Reshaping a nanobody against ribonuclease H

An arginine on one helix of ribonuclease H from Chloroflexota lies against the aromatic ring of a nanobody phenylalanine. Around it, the target offers a short loop, exposed backbone and a mix of charged and greasy side chains. Nothing here has been measured: the structures are computed, and every effect on binding is a prediction.

Target sequence: MFQVTLYSDGSCLGNPGPGGYAAVLDCNGRFKEITGGSDHTTNNRMELQAVIAGLQALKRRCLVTVVTDSQYVVTILNNGRAKANLELVKQLRQLTLHHDITVQHVPGHSGHEMNERCDRLANAAAKQRQQAVNPCQEVVPCAA

Starting nanobody: EVQLVESGGGLVQAGGSLRLSCVASGIIFGTNRLAWYRQPPGNERDWVATIFGGSTGYADSVKGRFTVSRDNAKNTLYLQMNSLEPEDTATYYCWDQNRNIWGQGTLVTVSS

Predicted complex (target, then binder):
């Protein structure tokens, strides 16, 4: 069985507001990045969407370690009850039925290289959506 | 003190049906992610079906023939197996994935 590590993070500018998500898949040292955004969303929805996007890219049953700084995602992946975001939760659960799922919670902004990479990608995606929604808004240019 | 005990295996003719049960003691299944796996003779364990949060998923080889369900009042996981084929011959294992606890297995033999 293939072993895959799915690094994920979501970001939202305002809550609700423009948001972004990122997933990075690592399969035996081969990496794939997936990003996306939404004009009006929440932090928790983007965290769910990051995992959904990562799992959607898998083409066979895998042993998947989901690495997240979101306790909400950990709860959803381990508990069959949900009170919010039911459409995304249903979608996530359907995807997880086809894999062996292990969840690793990491503290946010804790120095984990791949989670910090996901955080940067998710935040950049959220800022892209903010510019698209409010194009006249003042934005501080990135120096790099 | 935690145990998962499978039952309902046996010998059945091709085309027949069996229902497997997995009863938990020492824990409550609740809404846990529960699965059936099978190990054919001389082979690795293969995924069969999973139930979690009201949703079910099946391996392609059993879809439409097998149904996973749970009865929380009896703390029991079920696998209804219909239209059995000789390639379904295996030891069937119950798995509580949340707790990473396996049963000891029940043998199903499908004769042609």
């Amino acid at each position: 069985m293939f072993q895959v590590t799915l690094y994920s993070d979501g970001s939202c500018l305002g809550n609700p507001g423009p948001g972004g998500y990122a997933a990075v898949l690592d399969c035996n040292g081969r990496f794939k990045e997936i990003t996306g955004g939404s004009d009006h969303t929440t932090n928790n929805r983007m965290e769910l969407q990051a995992v959904i996007a990562g799992l959607q890219a898998l083409k066979r049953r895998c042993l998947v370690t989901v690495v997240t700084d979101s306790q909400y995602v950990v709860t959803i992946l381990n508990n069959g009850r949900a009170k919010a975001n039911l459409e995304l939760v249903k979608q996530l659960r359907q995807l997880t039925l086809h894999h062996d799922i292990t969840v690793q919670h990491v503290p946010g902004h804790s120095g984990h290289e791949m989670n910090e990479r996901c955080d940067r990608l998710a935040n950049a995606a959220a800022k892209q959506r903010q510019q698209a929604v409010n194009p006249c808004q003042e934005v501080v240019p990135c120096a790099a | 003190e935690v145990q998962l005990v499978e039952s309902g295996g046996g010998l059945v003719q091709a085309g027949g049906s069996l229902r497997l049960s997995c009863v938990a003691s020492g824990i409550i299944f609740g809404t846990n992610r529960l699965a059936w796996y099978r190990q054919p003779p001389g082979n690795e364990r293969d995924w069969v079906a999973t139930i979690f949060g009201g949703s079910t998923g099946y391996a392609d080889s059993v879809k439409g023939r097998f149904t996973v369900s749970r009865d929380n009042a009896k703390n029991t996981l079920y696998l209804q197996m219909n239209s059995l084929e000789p390639e379904d011959t295996a030891t069937y294992y119950c798995w509580d994935q949340n707790r990473n606890i396996w049963g000891q297995g029940t043998l199903v033999t499908v004769s042609s």

Residues are numbered sequentially along each chain, without an antibody numbering scheme. At the start, the nanobody's CDR1 loop uses Thr31 and Arg33 to hydrogen-bond to the target's backbone. In CDR2, Phe52 rests on the target's Arg93 and the stretch from Leu77 to Gly80. CDR3 reaches the target's Asn78, Asp100 and Ile101, and the framework meets its Arg61. Each step is compared with the baseline, the best design so far, which changes only when a variant beats it.

Step 1. Gly53Pro replaces a CDR2 glycine that only grazes the target's Gly80 and Arg93. The predicted binding call is much weakened relative to the baseline. The variant finds no reliable placement on the target, so there are no new contacts to read. Proline restricts the backbone and removes its amide hydrogen, which this loop may be unable to accommodate.

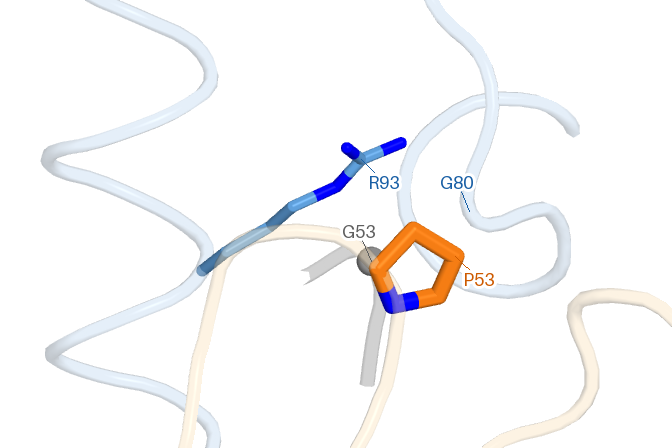
Gly53Pro overlaid on the earlier pose near target Gly80 and Arg93, with the old side chain gray, the new one orange and target residues blue. Only one of the repeated predictions is pictured each time, with dashes for its possible hydrogen bonds; the text follows the consensus of the predictions, so the two can differ.

Step 2. Thr31Gln changes a CDR1 threonine that hydrogen-bonds to the backbone of the target's Gly80 and rests against Gly80 and Arg81. The prediction marks it as strongly affinity-reducing. Glutamine only brushes the target's Asn79. It is still polar, but its longer reach probably puts the bonding group in the wrong place for a loop this close.

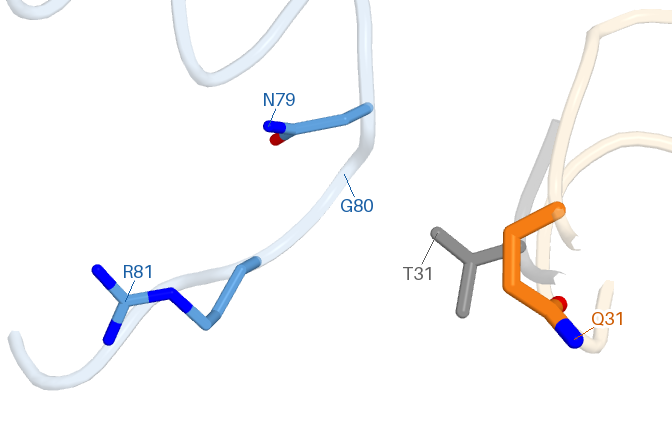
Thr31Gln beside target Asn79, Gly80 and Arg81.

Step 3. Thr31Met comes with Asn98Tyr in CDR3. The old side chains both hydrogen-bond to the target's backbone, Thr31 at Gly80 and Asn98 at Asn78. Once the pair is in the sequence, affinity is expected to be far lower. No dependable bound arrangement emerges. Swapping short polar groups for bulky ones plausibly costs both anchors, though the blame cannot be divided.

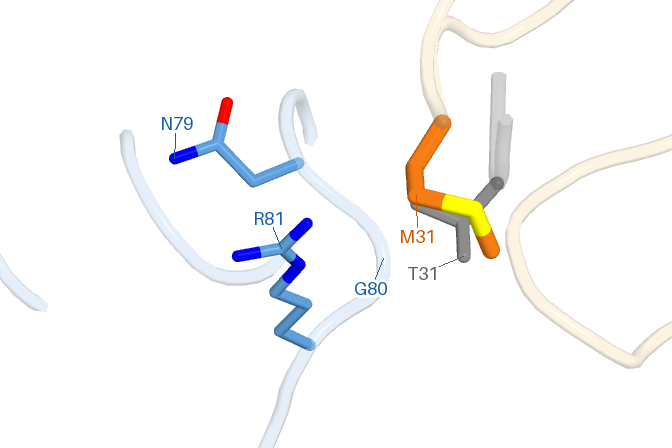
Thr31Met beside target Asn79, Gly80 and Arg81.

Step 4. Gly54Asp puts a negative charge at a CDR2 position with no consistent target contact. Benchmarked against the baseline, the variant ranks higher for predicted binding, and Asp54 is carried forward. The contacts do not explain this: the aspartate has no steady partner either, and hydrogen bonds from the nanobody's Arg33 to target Thr96 and from its Ser55 to target Gln94 disappear. Longer-range attraction to this arginine-rich surface is one possibility.

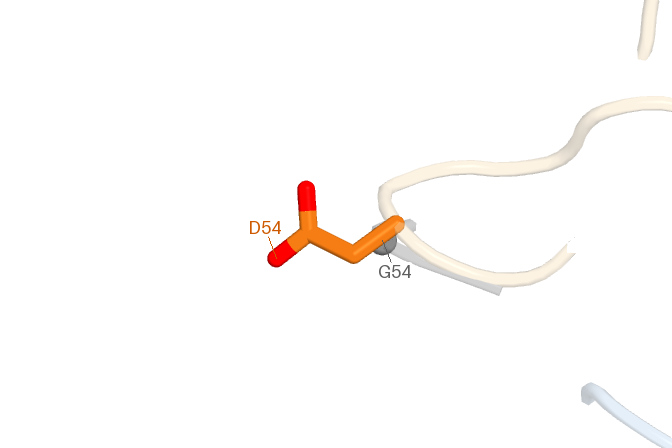
Gly54Asp, with no target residue close enough to draw.

Step 5. Asn32Ser and Ile51Leu alter residues that lightly touch the target's Asn78 and Leu97, respectively. Computed binding is much weakened relative to the baseline. Neither new residue holds a contact. The nanobody's Thr31 loses its grip on target Asn79 and Arg81, and its Arg33 trades the backbone of target Leu77 for that of Thr96. One or both replacements may shift the loops that present these neighbors.

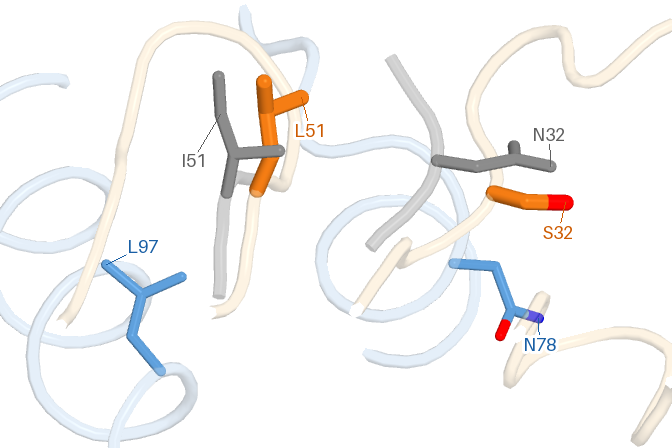
Asn32Ser and Ile51Leu with target Asn78 and Leu97.

Step 6. Phe52Leu removes the aromatic ring that lies on the target's Asn78, Asn79, Gly80 and Arg93. The replacement is predicted to be sharply affinity-reducing. Leucine keeps only Arg93, and the nanobody's Arg33 and Gln97 slip off target Ile101 and Asp100, although Arg33 gains a hydrogen bond to target Thr96. A flat ring can cover the loop and the arginine together, whereas a smaller, branched side chain apparently cannot.

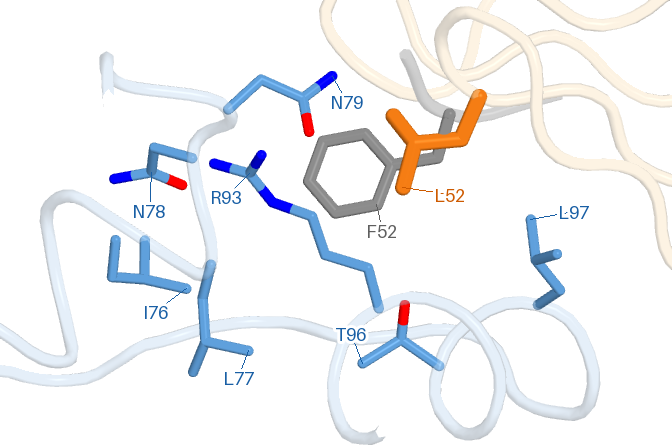
Phe52Leu among target Leu77, Asn78, Asn79 and Arg93.

Step 7. Thr31Leu replaces a threonine that, in this baseline, hydrogen-bonds to the backbone of target Asn79 and leans on Arg81. With leucine in the sequence, predicted affinity is far lower. The new side chain scarcely meets either residue, and the nanobody's Ser55 loses a hydrogen bond to target Arg93. Together with the glutamine result, this suggests that the position suits a compact side chain with a hydroxyl.

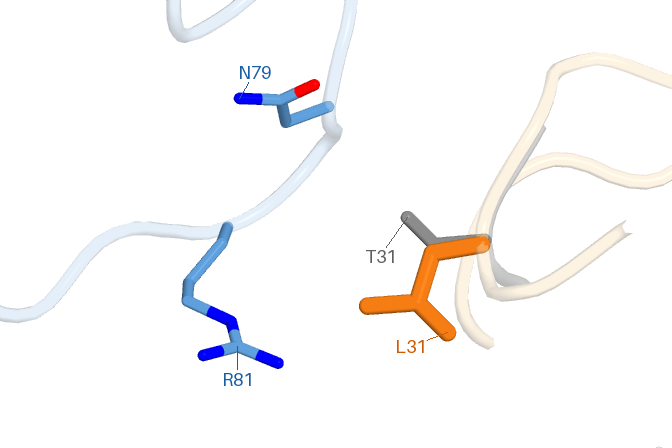
Thr31Leu beside target Asn79 and Arg81.

Step 8. Gly57Leu adds a side chain where CDR2 just skims the target's Leu97. Set against the baseline, the variant ranks far lower for modelled binding. Leucine does settle on target Leu97 and His98, and the nanobody gains contacts with target Arg61, Leu63 and Asp100. But its Thr31, Thr50 and Phe52 lose target Arg81, Leu97 and Gly80, respectively. The extra bulk seems to tip the nanobody toward one edge of the site at the other's expense.

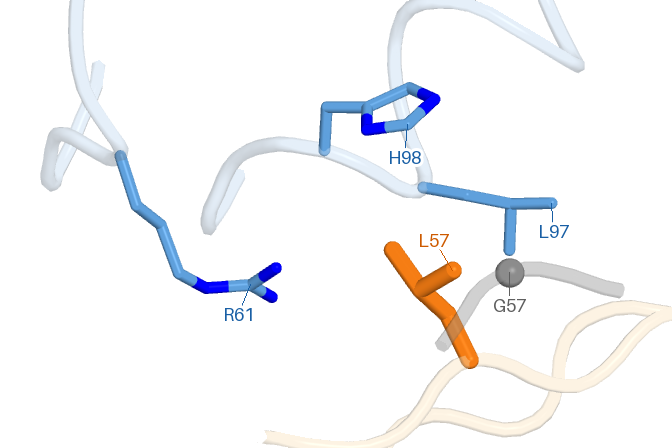
Gly57Leu with target Arg61, Leu97 and His98.

Step 9. Asn32Ser returns, now with Ser55Asp. Asn32 grazes the target's Asn78, while Ser55 hydrogen-bonds to its Arg93. The predicted binding call is improved, and both replacements join the baseline. Ser32 still only grazes Asn78, but Asp55 forms salt bridges with target Lys90 and Arg93 and rests against Gln94. The nanobody's Thr31 gives up its bond to target Asn79. Pairing an acid with positive charges a helical turn apart is a plausible benefit, though neither replacement is tested alone.

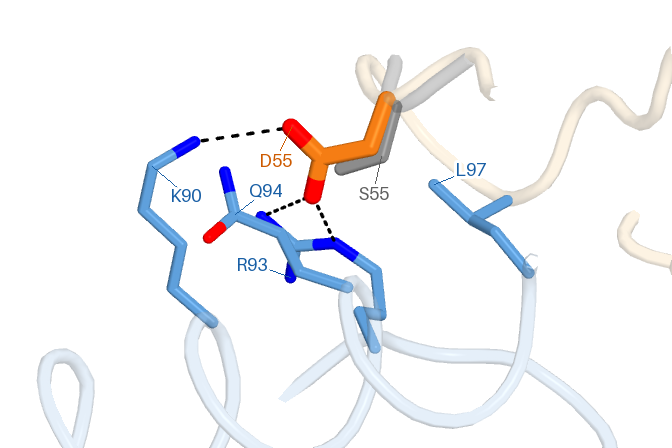
Ser55Asp with target Lys90, Arg93, Gln94 and Leu97.

Step 10. Arg33Ile is paired with Asp54Gln. Arg33 hydrogen-bonds to the backbone of target Leu77 and lies along Thr96 and Ile101, while Asp54 is in faint contact with target Arg93. The pair is computed to be strongly affinity-reducing. The variant has no convincing docked position. Isoleucine lacks arginine's reach and hydrogen-bond donors, and glutamine removes a negative charge, so either could contribute.

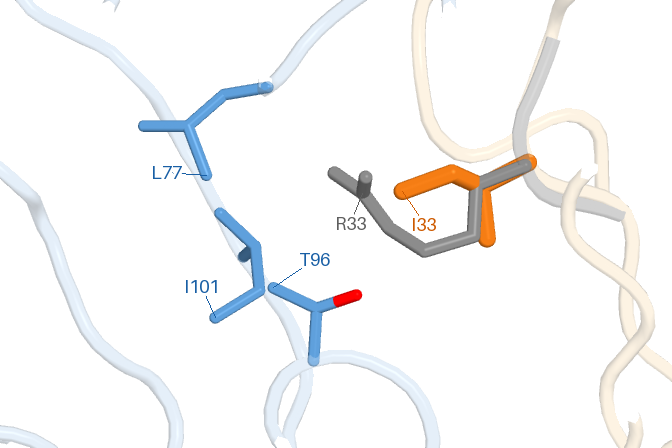
Arg33Ile overlaid on the earlier pose, with target Leu77, Thr96 and Ile101.

Step 11. Phe52Trp and Asp55Glu each enlarge a side chain while keeping its character. Phe52 covers target Asn78 through Gly80 and Arg93, and Asp55 pairs with target Lys90 and Arg93. Once both replacements are in, affinity is expected to be much lower. Tryptophan still lies on the site, gaining target Leu77 and a backbone hydrogen bond to Arg93 but losing Asn78. Glutamate makes only glancing contacts, and the salt bridges vanish. Size may matter as much as chemistry here, although the effects cannot be separated.

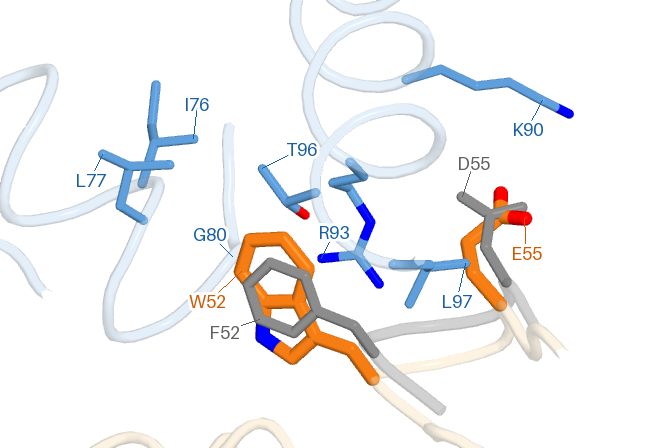
Phe52Trp and Asp55Glu with target Leu77, Gly80, Lys90 and Arg93.

Step 12. Thr31Leu and Phe52Leu are combined. Thr31 now rests on target Asn79 and Arg81, and Phe52 spans the same loop and Arg93. Compared with the baseline, the variant ranks far lower for predicted binding. Both leucines touch target Asn79, Leu31 also through a backbone hydrogen bond, and Leu52 retains Arg93. Neither holds target Asn78, Gly80 or Arg81. Each replacement has already fared poorly alone, and thinner coverage of the loop is a likely cause.

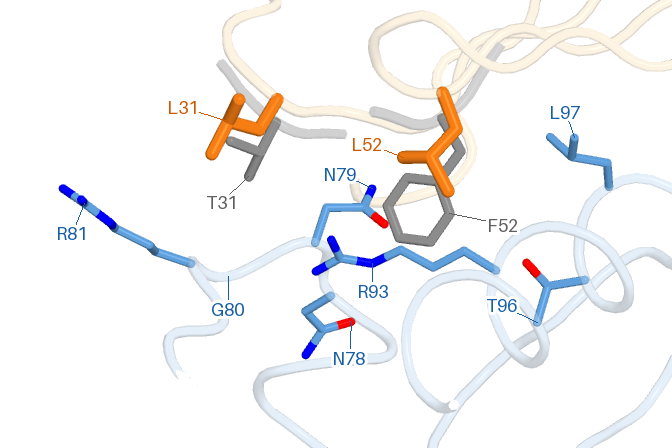
Thr31Leu and Phe52Leu with target Asn78, Asn79, Gly80, Arg81 and Arg93.

Step 13. Arg33Gly strips away the side chain that bonds to the backbone of target Leu77 and lies against Thr96 and Ile101. Modelled binding is greatly weakened relative to the baseline. No trustworthy complex is predicted. As this replacement stands alone, it points to Arg33 as an anchor, probably because its long stem and polar tip engage separate stretches of the target. Glycine may also loosen CDR1.

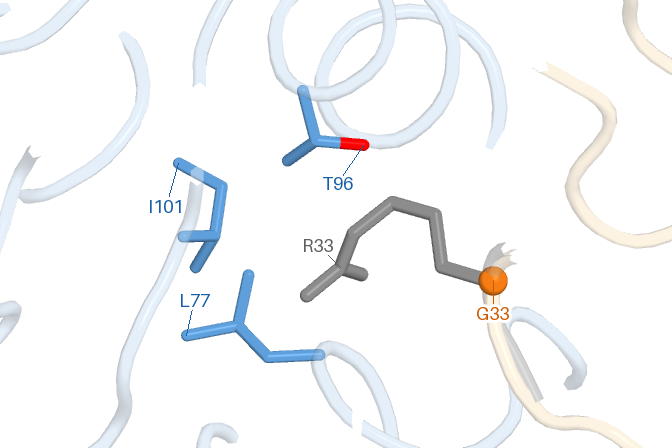
Arg33Gly overlaid on the earlier pose, with target Leu77, Thr96 and Ile101.

Step 14. Phe52Leu is tried alone on the baseline that carries Asp55, again replacing the ring over target Asn78 through Gly80 and Arg93. The prediction labels it heavily affinity-reducing. Leucine merely brushes target Arg93 and Leu97. The nanobody's Asp55 loses target Lys90 and Gln94, and its Thr31 loses target Asn79. The ring therefore seems to help seat its neighbors as well as making its own contacts.

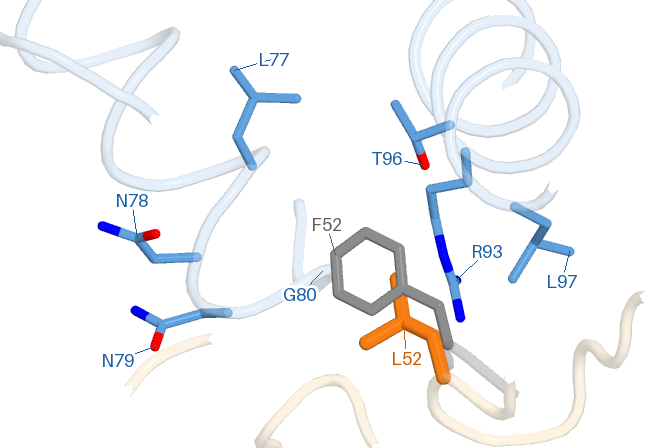
Phe52Leu with target Asn78, Asn79, Gly80, Arg93 and Leu97.

Step 15. Thr56Ser and Gly57Ile change adjacent CDR2 residues that both skim the target's Leu97. With these in the sequence, predicted affinity is lower. Ser56 has no steady contact, while Ile57 presses on target Leu97 and His98. The nanobody gains contacts with target Met1, Arg61 and Asp100, but its Asp55 lets go of target Lys90 and Gln94. This resembles the trade seen with Gly57Leu, again hinting that bulk here displaces the nanobody, though the serine may contribute.

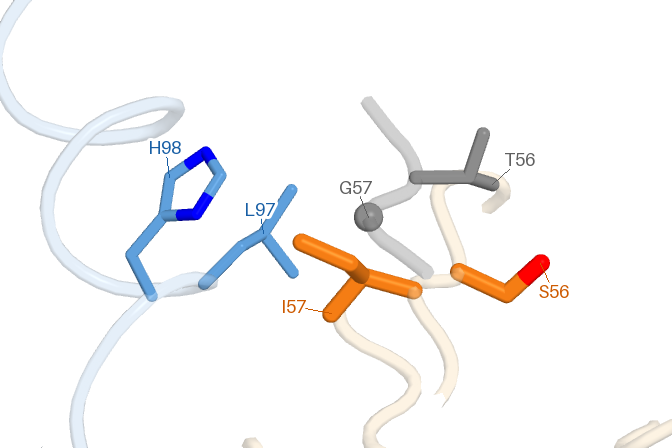
Thr56Ser and Gly57Ile with target Leu97 and His98.

Step 16. Gly53Ala and Thr56Ile replace residues that only graze the target's Arg93 and Leu97, respectively. Benchmarked against the baseline, the variant ranks higher for computed binding, and both are kept. Ala53 lightly touches target Asn79 through Arg81 and Arg93, and Ile56 still only grazes Leu97. The clearer gains lie elsewhere: the nanobody's Asp54 forms a salt bridge with target Arg81, its Thr31 regains the backbone bond to target Asn79, and its Asn98 nestles against target Asn78. The pair may steady CDR2 in a useful shape, but neither can be credited alone.

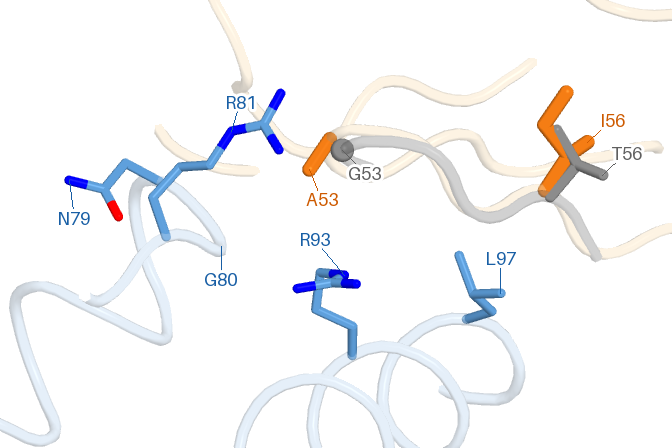
Gly53Ala and Thr56Ile with target Asn79, Gly80, Arg81, Arg93 and Leu97.

Step 17. Phe52Leu comes with Ala53Gly. Phe52 now covers target Leu77 through Gly80 and Arg93, while Ala53 skims that loop and Arg93. The predicted binding call is much weakened. Leu52 rests only on target Asn79, which Gly53 barely reaches. The nanobody's Thr31 and Asp54 both lose target Arg81. Earlier results suggest that losing the ring could account for this, leaving glycine's share unknown.

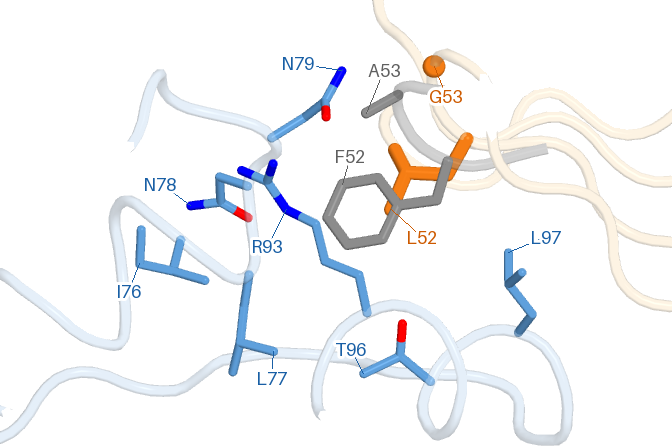
Phe52Leu and Ala53Gly with target Leu77, Asn78, Asn79 and Arg93.

The best design overall is the one from step 16, carrying Asn32Ser, Gly53Ala, Gly54Asp, Ser55Asp and Thr56Ile. Its predicted binding ranks far above that of the starting nanobody, and its interface is modelled with confidence.

Final nanobody: EVQLVESGGGLVQAGGSLRLSCVASGIIFGTSRLAWYRQPPGNERDWVATIFADDIGYADSVKGRFTVSRDNAKNTLYLQMNSLEPEDTATYYCWDQNRNIWGQGTLVTVSS

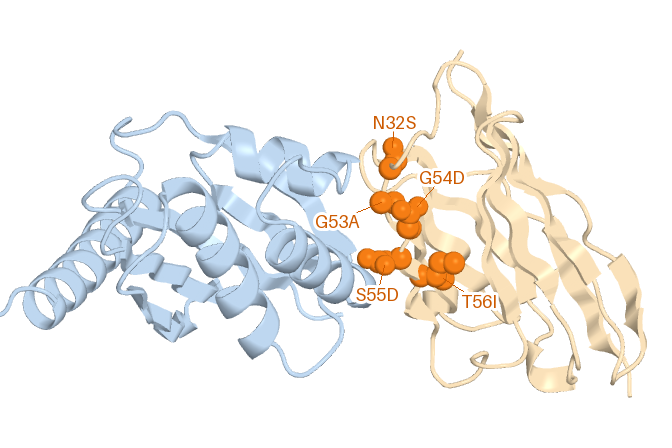
The final complex, with the target pale blue, the nanobody pale orange and the side chains that differ from the start shown as orange spheres.

For this target, the predictions favor a nanobody with phenylalanine at position 52, spanning target Leu77 through Gly80 and Arg93. They favor a small hydroxyl-bearing threonine at 31 and a long arginine at 33, both bonding to the target's backbone. Short acidic side chains suit the positive rim, with the nanobody's Asp54 facing target Arg81 and its Asp55 facing target Lys90 and Arg93. The nanobody's Tyr37, Trp47, Thr50, Trp95, Gln97 and Asn98 complete the modelled interface, but none is tested alone.

The predictions argue against leucine at nanobody position 52, longer side chains at 31, removing the arginine at 33, proline at 53 and bulk at 57. Enlarging 52 and 55 together also fares poorly. What they favor is modest change in CDR2 that matches the target's positive charges while leaving the aromatic ring and the backbone anchors in place.